Scientist: How does an antibody grip a helical surface crowded with charged and polar side chains, all of which already interact well with water? The target is a putative membrane protein from Pseudomonadaceae.

Its sequence is: MIRLRNLTYGLLAVGAVTALYRKYADTSQTAPVRFIDAAMLQGLAEIEAARLALERTGNDKVKEFARQMIEDHTAINRELEQLGNSRGYPVAGADSLAPKARDTLLNLRSVQSFDQAYAEHQITAHRKAIDLYRRGTRLDDFDISNFARATQSKMEHHLAMTEQLADELSAGMAPATAADAAATAEVDSGLSSGSPQQNRGDAANPHH

The starting antibody Fv is: VH: QITLKESGPTLVKPTQTLTLTCTVSGFSLTRYYVHWIRQPPGKALEWLGVILGGILTDYNAAFMSRLTITKDNSKNQVVLTMNNMDPVDTATYYCARQDYGYSAFDYWGQGTLVTVSS VL: DIQMTQSPSSLSASVGDRVTITCKASQDNLEPVAWYQQKPGKAPKLLIYDYQKRFTGVPDRFSGSGYGTDFTFTISSLQPEDIATYFCQQDEDDAWTFGQGTKLEIK

The two are predicted to dock like this:
Amino acid sequence: MIRLRNLTYGLLAVGAVTALYRKYADTSQTAPVRFIDAAMLQGLAEIEAARLALERTGNDKVKEFARQMIEDHTAINRELEQLGNSRGYPVAGADSLAPKARDTLLNLRSVQSFDQAYAEHQITAHRKAIDLYRRGTRLDDFDISNFARATQSKMEHHLAMTEQLADELSAGMAPATAADAAATAEVDSGLSSGSPQQNRGDAANPHH
Amino acid sequence: QITLKESGPTLVKPTQTLTLTCTVSGFSLTRYYVHWIRQPPGKALEWLGVILGGILTDYNAAFMSRLTITKDNSKNQVVLTMNNMDPVDTATYYCARQDYGYSAFDYWGQGTLVTVSS
Amino acid sequence: DIQMTQSPSSLSASVGDRVTITCKASQDNLEPVAWYQQKPGKAPKLLIYDYQKRFTGVPDRFSGSGYGTDFTFTISSLQPEDIATYFCQQDEDDAWTFGQGTKLEIK
């Protein structure tokens, strides 16, 4: 994983090293830089997760959701980049953050039930994003705080979409217990995703 | 009121499997994450892992080969299973709650001491 | 894994003193730091999250600051009930890491 410490120890010019130390030296100036870096990282991770989903899934609803995530988070990250650049903030930038974004997917890459795991990952990621953008609304920079407020609303909408997707996928998977797919190989005997009778197995749990 | 309580055996022999249950009250496991964390006597806290949904988990790499965390939202229970226990695994085991908006643990169980010895 | 190293490992101070504990992360992961109080035989209690925010019911004598890899926890006026061990903590990608603790005693 490439982290900011590697920039500190590399053959960087003295000015570049000084800029990195200034980025973290003043907490009043650090807050908007940290917000933009964290928000950029979140959006890159969403784009990477959605690309993995398009590669792994056969489910049209998951594909549609993933395409929406790529579109929305690409637009959000472009605005974040513009906000940082227009203020001269020493933000890390997409290329520096990309390796860390890919690392956030490690537990997702190894799962066997990809669609369910992707939906669960997206719920977690958007819950964190909502809190991150809510903190952004408290920044003293008016354009950043307004962008954070609008984007928090978008993240709440994404979370609702993801929760609905997770519910639909759970209903489609329909064994009442998922204790062990290997020990219950009979679960695959035509009760795989898409069986209507399997959907009713989870009806006792409320949504939303 | 928010509570978490660990239950299970307090004495385990080497090589045996430990199973601990965290029973929660005052919040929903669909809204909050419950983590397992341990503290060997006189030592630092060690994070073990969390279940994030029905199947997705995050485990500490040092323990992931021996560790399974599951939950049952209807029973308000989060279960830790740790295989192949060794005397160095003697510790107080805690479950702790994370609000999704915090990178911190706001409420903890009282903990249960698990001793691993012959 | 990130390692969180606290200084000092123990300290003794008088009631009314200003107490400072530092925590250093082995690398900067852009994640917030939290601080906990743990009394003997008890579970930790959250004091500070998000670098400097006090948790509900935490007295204002407790504060946190810092950035990057260097974090500071301060008790502005030590009280008798503050005898405890104090820990820092960060989350980094699937690894939640705690400092080794600072044992605080009253002279």

Colleague: It has to replace the water it displaces with partners of suitable shape and charge. The structures and binding effects here are plausible estimates from a structure prediction model, not measurements. Numbering is sequential along each chain, with antibody residues marked VH or VL. Each mutant is built on, and compared with, the best design so far, the template.

Scientist: What does VH p.Ile55Leu + VL p.Asp93Ser do?

Colleague: Predicted affinity is far lower. In the template, VH Ile55 rests against target Gln116 and Ala117 while its backbone hydrogen-bonds to Glu120, and VL Asp93 forms a salt bridge with target Lys100. The mutant has no reliable binding pose. Leucine branches differently and serine lacks the charge, so either change could be responsible.

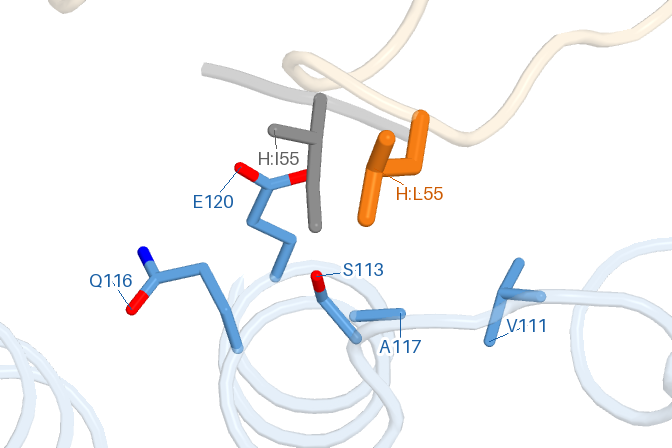
VH p.Ile55Leu is shown with the old side chain gray, the new one orange, and target residues, including Gln116, Ala117 and Glu120, blue. Each close-up shows one of several predicted models, with close polar atoms joined by dashes; the description keeps to bonds found in a majority of the models.

Scientist: And VH p.Tyr33Ser + VH p.Gly54His?

Colleague: It underperforms badly in silico. VH Tyr33 hydrogen-bonds to target Thr124 and Arg127, and the VH Gly54 backbone to target Glu120. Serine probably cannot match tyrosine's reach, and histidine might crowd the loop, but the mutant's placement is too uncertain to tell.

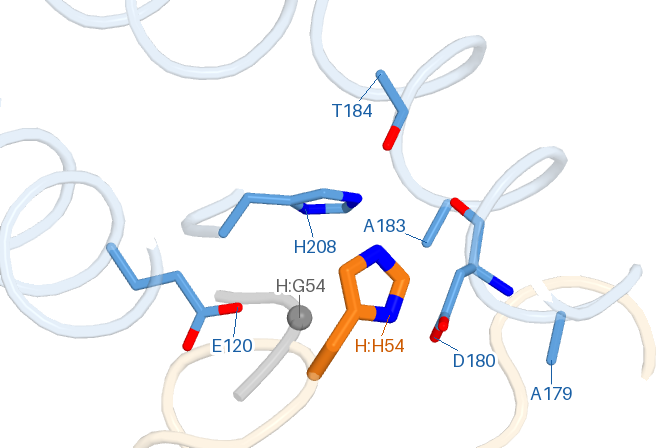
VH p.Gly54His is shown with target residues including Glu120, Asp180 and Thr184.

Scientist: How does VH p.Asp58Ser + VH p.Tyr102Arg fare?

Colleague: Predicted affinity is far higher, and this becomes the template. VH Tyr102 has no steady partner, whereas arginine forms a salt bridge with target Asp131, despite the positive Arg134 nearby. VH Ser58 only grazes target Asn107, which the aspartate hydrogen-bonds. The pose shifts, adding salt bridges from VL Asp28 to target Arg34 and from VL Glu31 to target Lys128. The new charge pairs plausibly help, though neither change is tested alone.

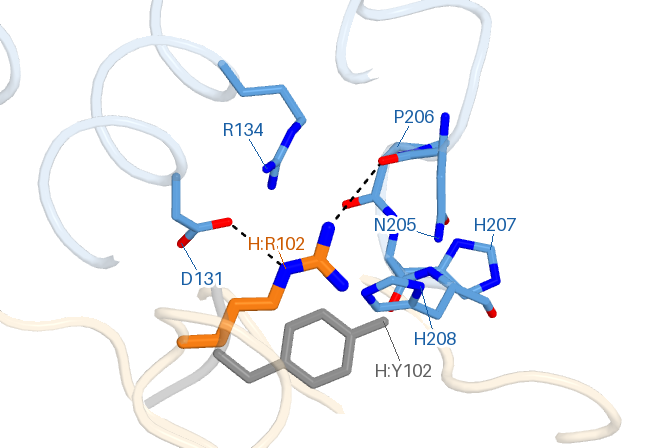
VH p.Tyr102Arg is shown near target Asp131 and Arg134, with the old binder laid onto the new pose.

Scientist: What about VH p.Thr30Ser + VH p.Ile55Ser?

Colleague: That mutant falls far below the template in silico. The VH Thr30 backbone hydrogen-bonds to target Arg127, and VH Ile55 lies against target Ser113, Gln116 and Ala117. With the serines, no convincing complex emerges. Losing isoleucine's nonpolar bulk is a reasonable suspect, but VH Thr30 may matter too.

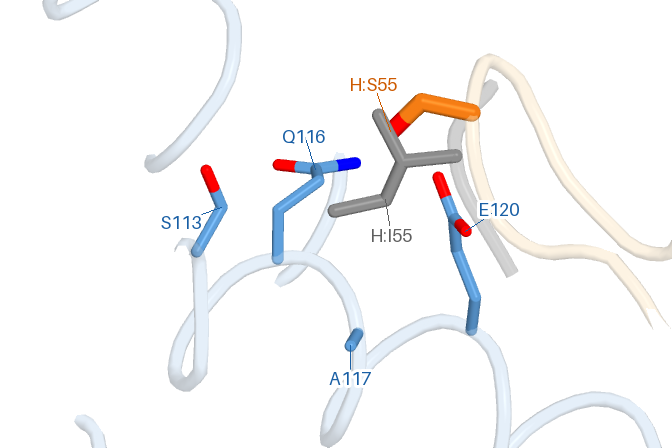
VH p.Ile55Ser is laid onto the earlier pose beside target Ser113, Gln116, Ala117 and Glu120.

Scientist: What happens with VL p.Asn29Leu?

Colleague: It outperforms the template in silico and is carried forward. Its own contacts hardly explain why: asparagine brushes target Lys100, and leucine brushes Arg34. In the shifted pose, however, VL Leu30 meets target Leu41, VL Pro32 meets target Arg135, and VL Tyr67 meets target Ala31, while VH Arg31 loses a backbone hydrogen bond to target Arg127. The benefit may come indirectly, from how the loop settles.

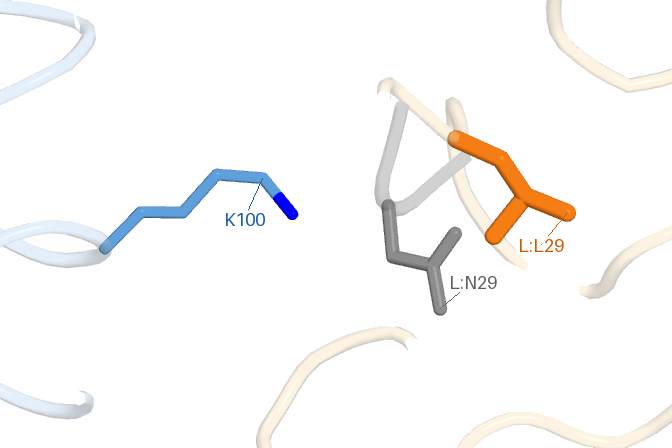
VL p.Asn29Leu is shown with target Lys100.

Scientist: And VH p.Ile55Asn + VH p.Arg102Thr?

Colleague: Much lower predicted affinity follows. Asparagine puts a polar amide where VH Ile55 covers target Ser113, Gln116 and Ala117, and threonine cannot reproduce the salt bridge from VH Arg102 to target Asp131. Both losses could hurt, although there is no trustworthy pose to inspect.

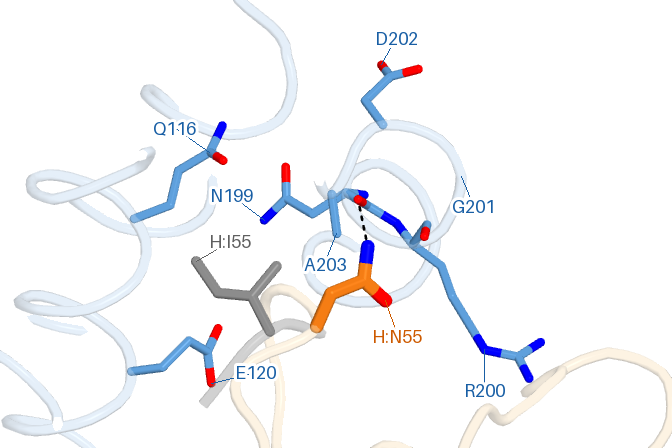
VH p.Ile55Asn is shown with target residues including Gln116 and Glu120.

Scientist: Where does VH p.Leu56Glu + VH p.Gly101Asp land?

Colleague: Far lower in predicted affinity. VH Leu56 nestles against target Asn107, Glu120 and His121, while VH Gly101 skims target Arg127, Lys128 and Asp131. Each change brings a carboxylate toward an acidic residue, so repulsion or the cost of burying charge may explain why the mutant finds no dependable pose.

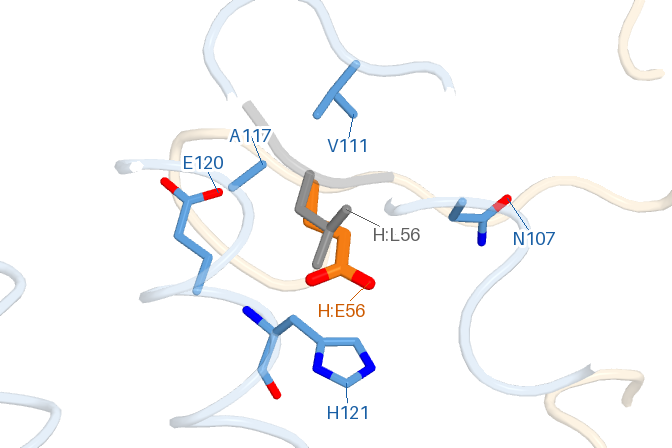
VH p.Leu56Glu is laid onto the earlier pose near target Asn107, Glu120 and His121.

Scientist: What comes of VH p.Thr30Ser + VL p.Pro32Glu?

Colleague: It underperforms by a wide margin in silico. VH Ser30 loses threonine's backbone hydrogen bond to target Arg127. VL Glu32 gives up proline's contact with target Arg135 and scarcely reaches Lys128. As the pose shifts, VH Arg102 also loses its salt bridge to target Asp131. Proline may hold its loop in a useful shape, but the two changes cannot be separated.

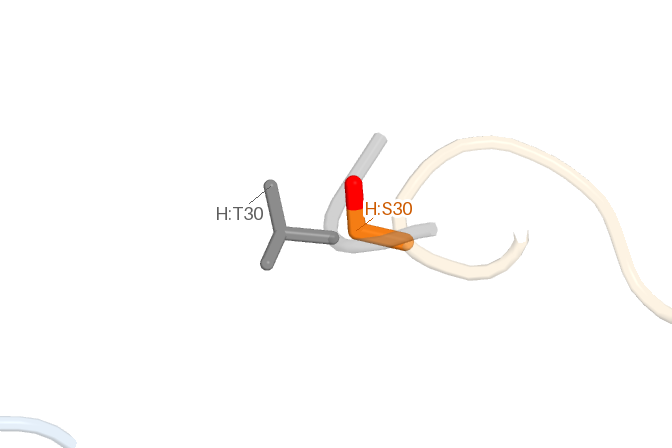
VH p.Thr30Ser is shown with no target residue close enough to draw.

Scientist: How about VH p.Leu52Tyr + VL p.Tyr51Asp?

Colleague: Predicted affinity is higher, so both changes enter the template. VH Tyr52 leans on target Thr124, as leucine does. VL Asp51 forms a salt bridge with target Arg34, where tyrosine has no lasting contact. The pose adjusts: the VH Gly53 backbone now bonds to target Glu120 and VH Leu56 reaches target Ala117, though some contacts go, including VH Ile55 with target Ser113. The salt bridge is an attractive explanation, but the larger ring could contribute.

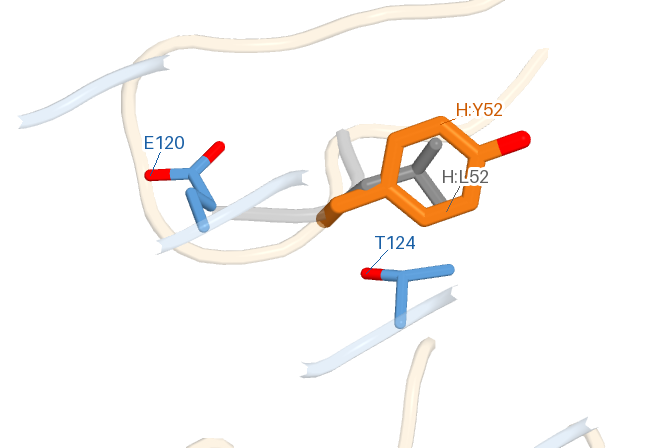
VH p.Leu52Tyr is shown near target Glu120 and Thr124, with the old binder laid onto the new pose.

Scientist: And VH p.Tyr33Gly + VL p.Glu92His?

Colleague: Predicted affinity drops sharply. Glycine loses the hydrogen bonds that VH Tyr33 makes to target Thr124 and Arg127, and histidine loses the salt bridge from VL Glu92 to target Lys100. Neither replacement finds a steady partner, which probably loosens the hold of both chains.

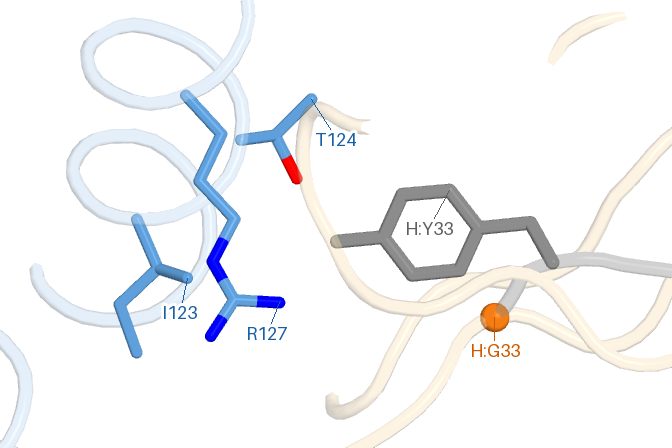
VH p.Tyr33Gly is shown with target Ile123, Thr124 and Arg127.

Scientist: What does VH p.Gly53Arg + VL p.Gln52Asp give?

Colleague: A mutant that greatly underperforms in silico. The backbone hydrogen bond from VH Gly53 to target Glu120 disappears, and the antibody sits differently, with arginine against target Ile123 and paired with Asp167. VL Asp52 just brushes target Arg138, where glutamine has no stable contact. A new salt bridge apparently need not make up for a displaced interface.

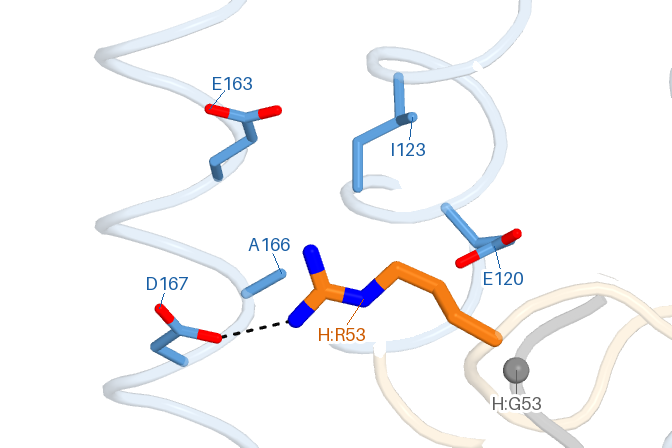
VH p.Gly53Arg is shown near target Glu120, Ile123 and Asp167, with the old binder laid onto the new pose.

Scientist: And VH p.Gly53Ser?

Colleague: Its predicted affinity is lower, so glycine stays. Serine still hydrogen-bonds to target Glu120 and also presses against it, but the pose shifts. VH Leu56 leaves target Ala117, while VL Leu30 gains contact with target Leu41. This isolated change suggests that even a small side chain disturbs the loop's fit.

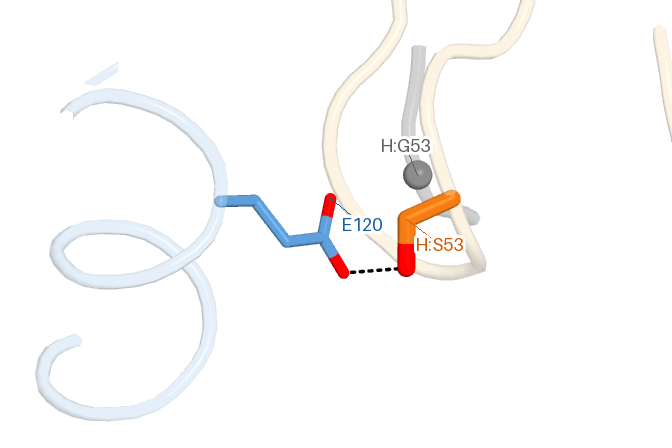
VH p.Gly53Ser is shown with target Glu120.

Scientist: How does VH p.Gly54Asn + VL p.Gln52Asp compare?

Colleague: It is about level in silico, and the template stands. VH Asn54 keeps glycine's backbone hydrogen bond to target Glu120, and VL position 52 has no steady contact either way. VH Tyr33 gains packing against target Arg127, while VH Gly53 and VH Leu56 lose their contacts with target Glu120 and Ala117, respectively. Since VL Asp52 seems tolerated here, VH Arg53 is the likelier cause of the earlier drop.

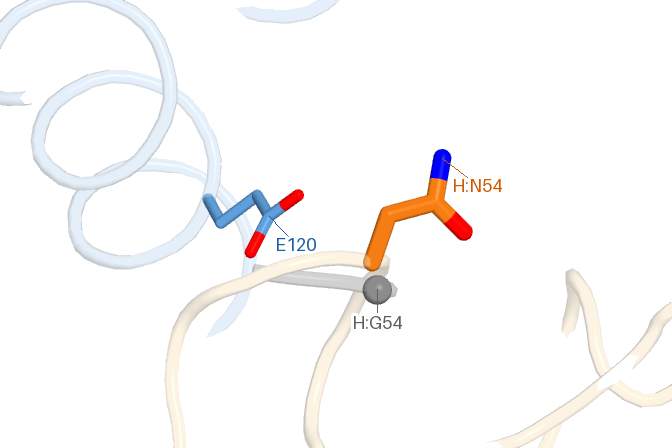
VH p.Gly54Asn is shown near target Glu120, with the old binder laid onto the new pose.

Scientist: What about VH p.Ile55Asn + VH p.Tyr100Gln?

Colleague: Predicted affinity is much lower. VH Asn55 loses isoleucine's contacts with target Gln116, Ala117 and Glu120. VH Tyr100 lies against target Arg127, whereas glutamine, in a different overall pose, hydrogen-bonds to target Arg134 and, through its backbone, to Arg138. Those polar contacts seem a poor exchange for the original fit.

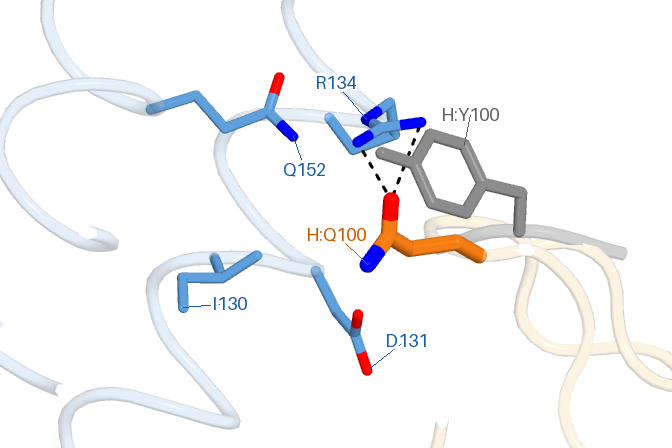
VH p.Tyr100Gln is shown near target Ile130, Asp131 and Arg134, with the old binder laid onto the new pose.

Scientist: Which design comes out best overall?

Colleague: The one carrying VH p.Leu52Tyr + VH p.Asp58Ser + VH p.Tyr102Arg + VL p.Asn29Leu + VL p.Tyr51Asp. Its predicted affinity is far higher than the starting design's, and its interface is modelled with confidence.

Its sequence is: VH: QITLKESGPTLVKPTQTLTLTCTVSGFSLTRYYVHWIRQPPGKALEWLGVIYGGILTSYNAAFMSRLTITKDNSKNQVVLTMNNMDPVDTATYYCARQDYGRSAFDYWGQGTLVTVSS VL: DIQMTQSPSSLSASVGDRVTITCKASQDLLEPVAWYQQKPGKAPKLLIYDDQKRFTGVPDRFSGSGYGTDFTFTISSLQPEDIATYFCQQDEDDAWTFGQGTKLEIK

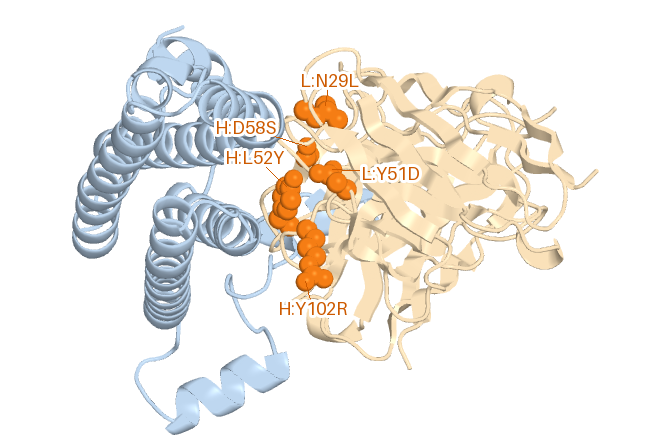
The whole final complex is shown with the target pale blue, the binder pale orange, and side chains that differ from the start as orange spheres.

Scientist: So what does this target want from a binder?

Colleague: The predictions favor a loop at VH 53 to 56 that offers its backbone to target Glu120, with glycine at 53 and nonpolar isoleucine and leucine at 55 and 56. They favor tyrosines at VH 33, 52 and 100 against target Thr124 and Arg127, and leucine at VL 29, in a loop whose backbone engages target Arg34. Around these sit matched charges: VH Arg102 with target Asp131, VL Asp51 with target Arg34, and VL Glu92 and Asp93 with target Lys100.

They disfavor a side chain at VH 53, shrinking VH Tyr33, replacing VH Ile55, adding acids at VH 56, VH 101 or VL 32, and giving up the charge pairs with target Asp131 and Lys100. Only the preferences at VH 53 and VL 29 rest on isolated changes, so the others are more tentative.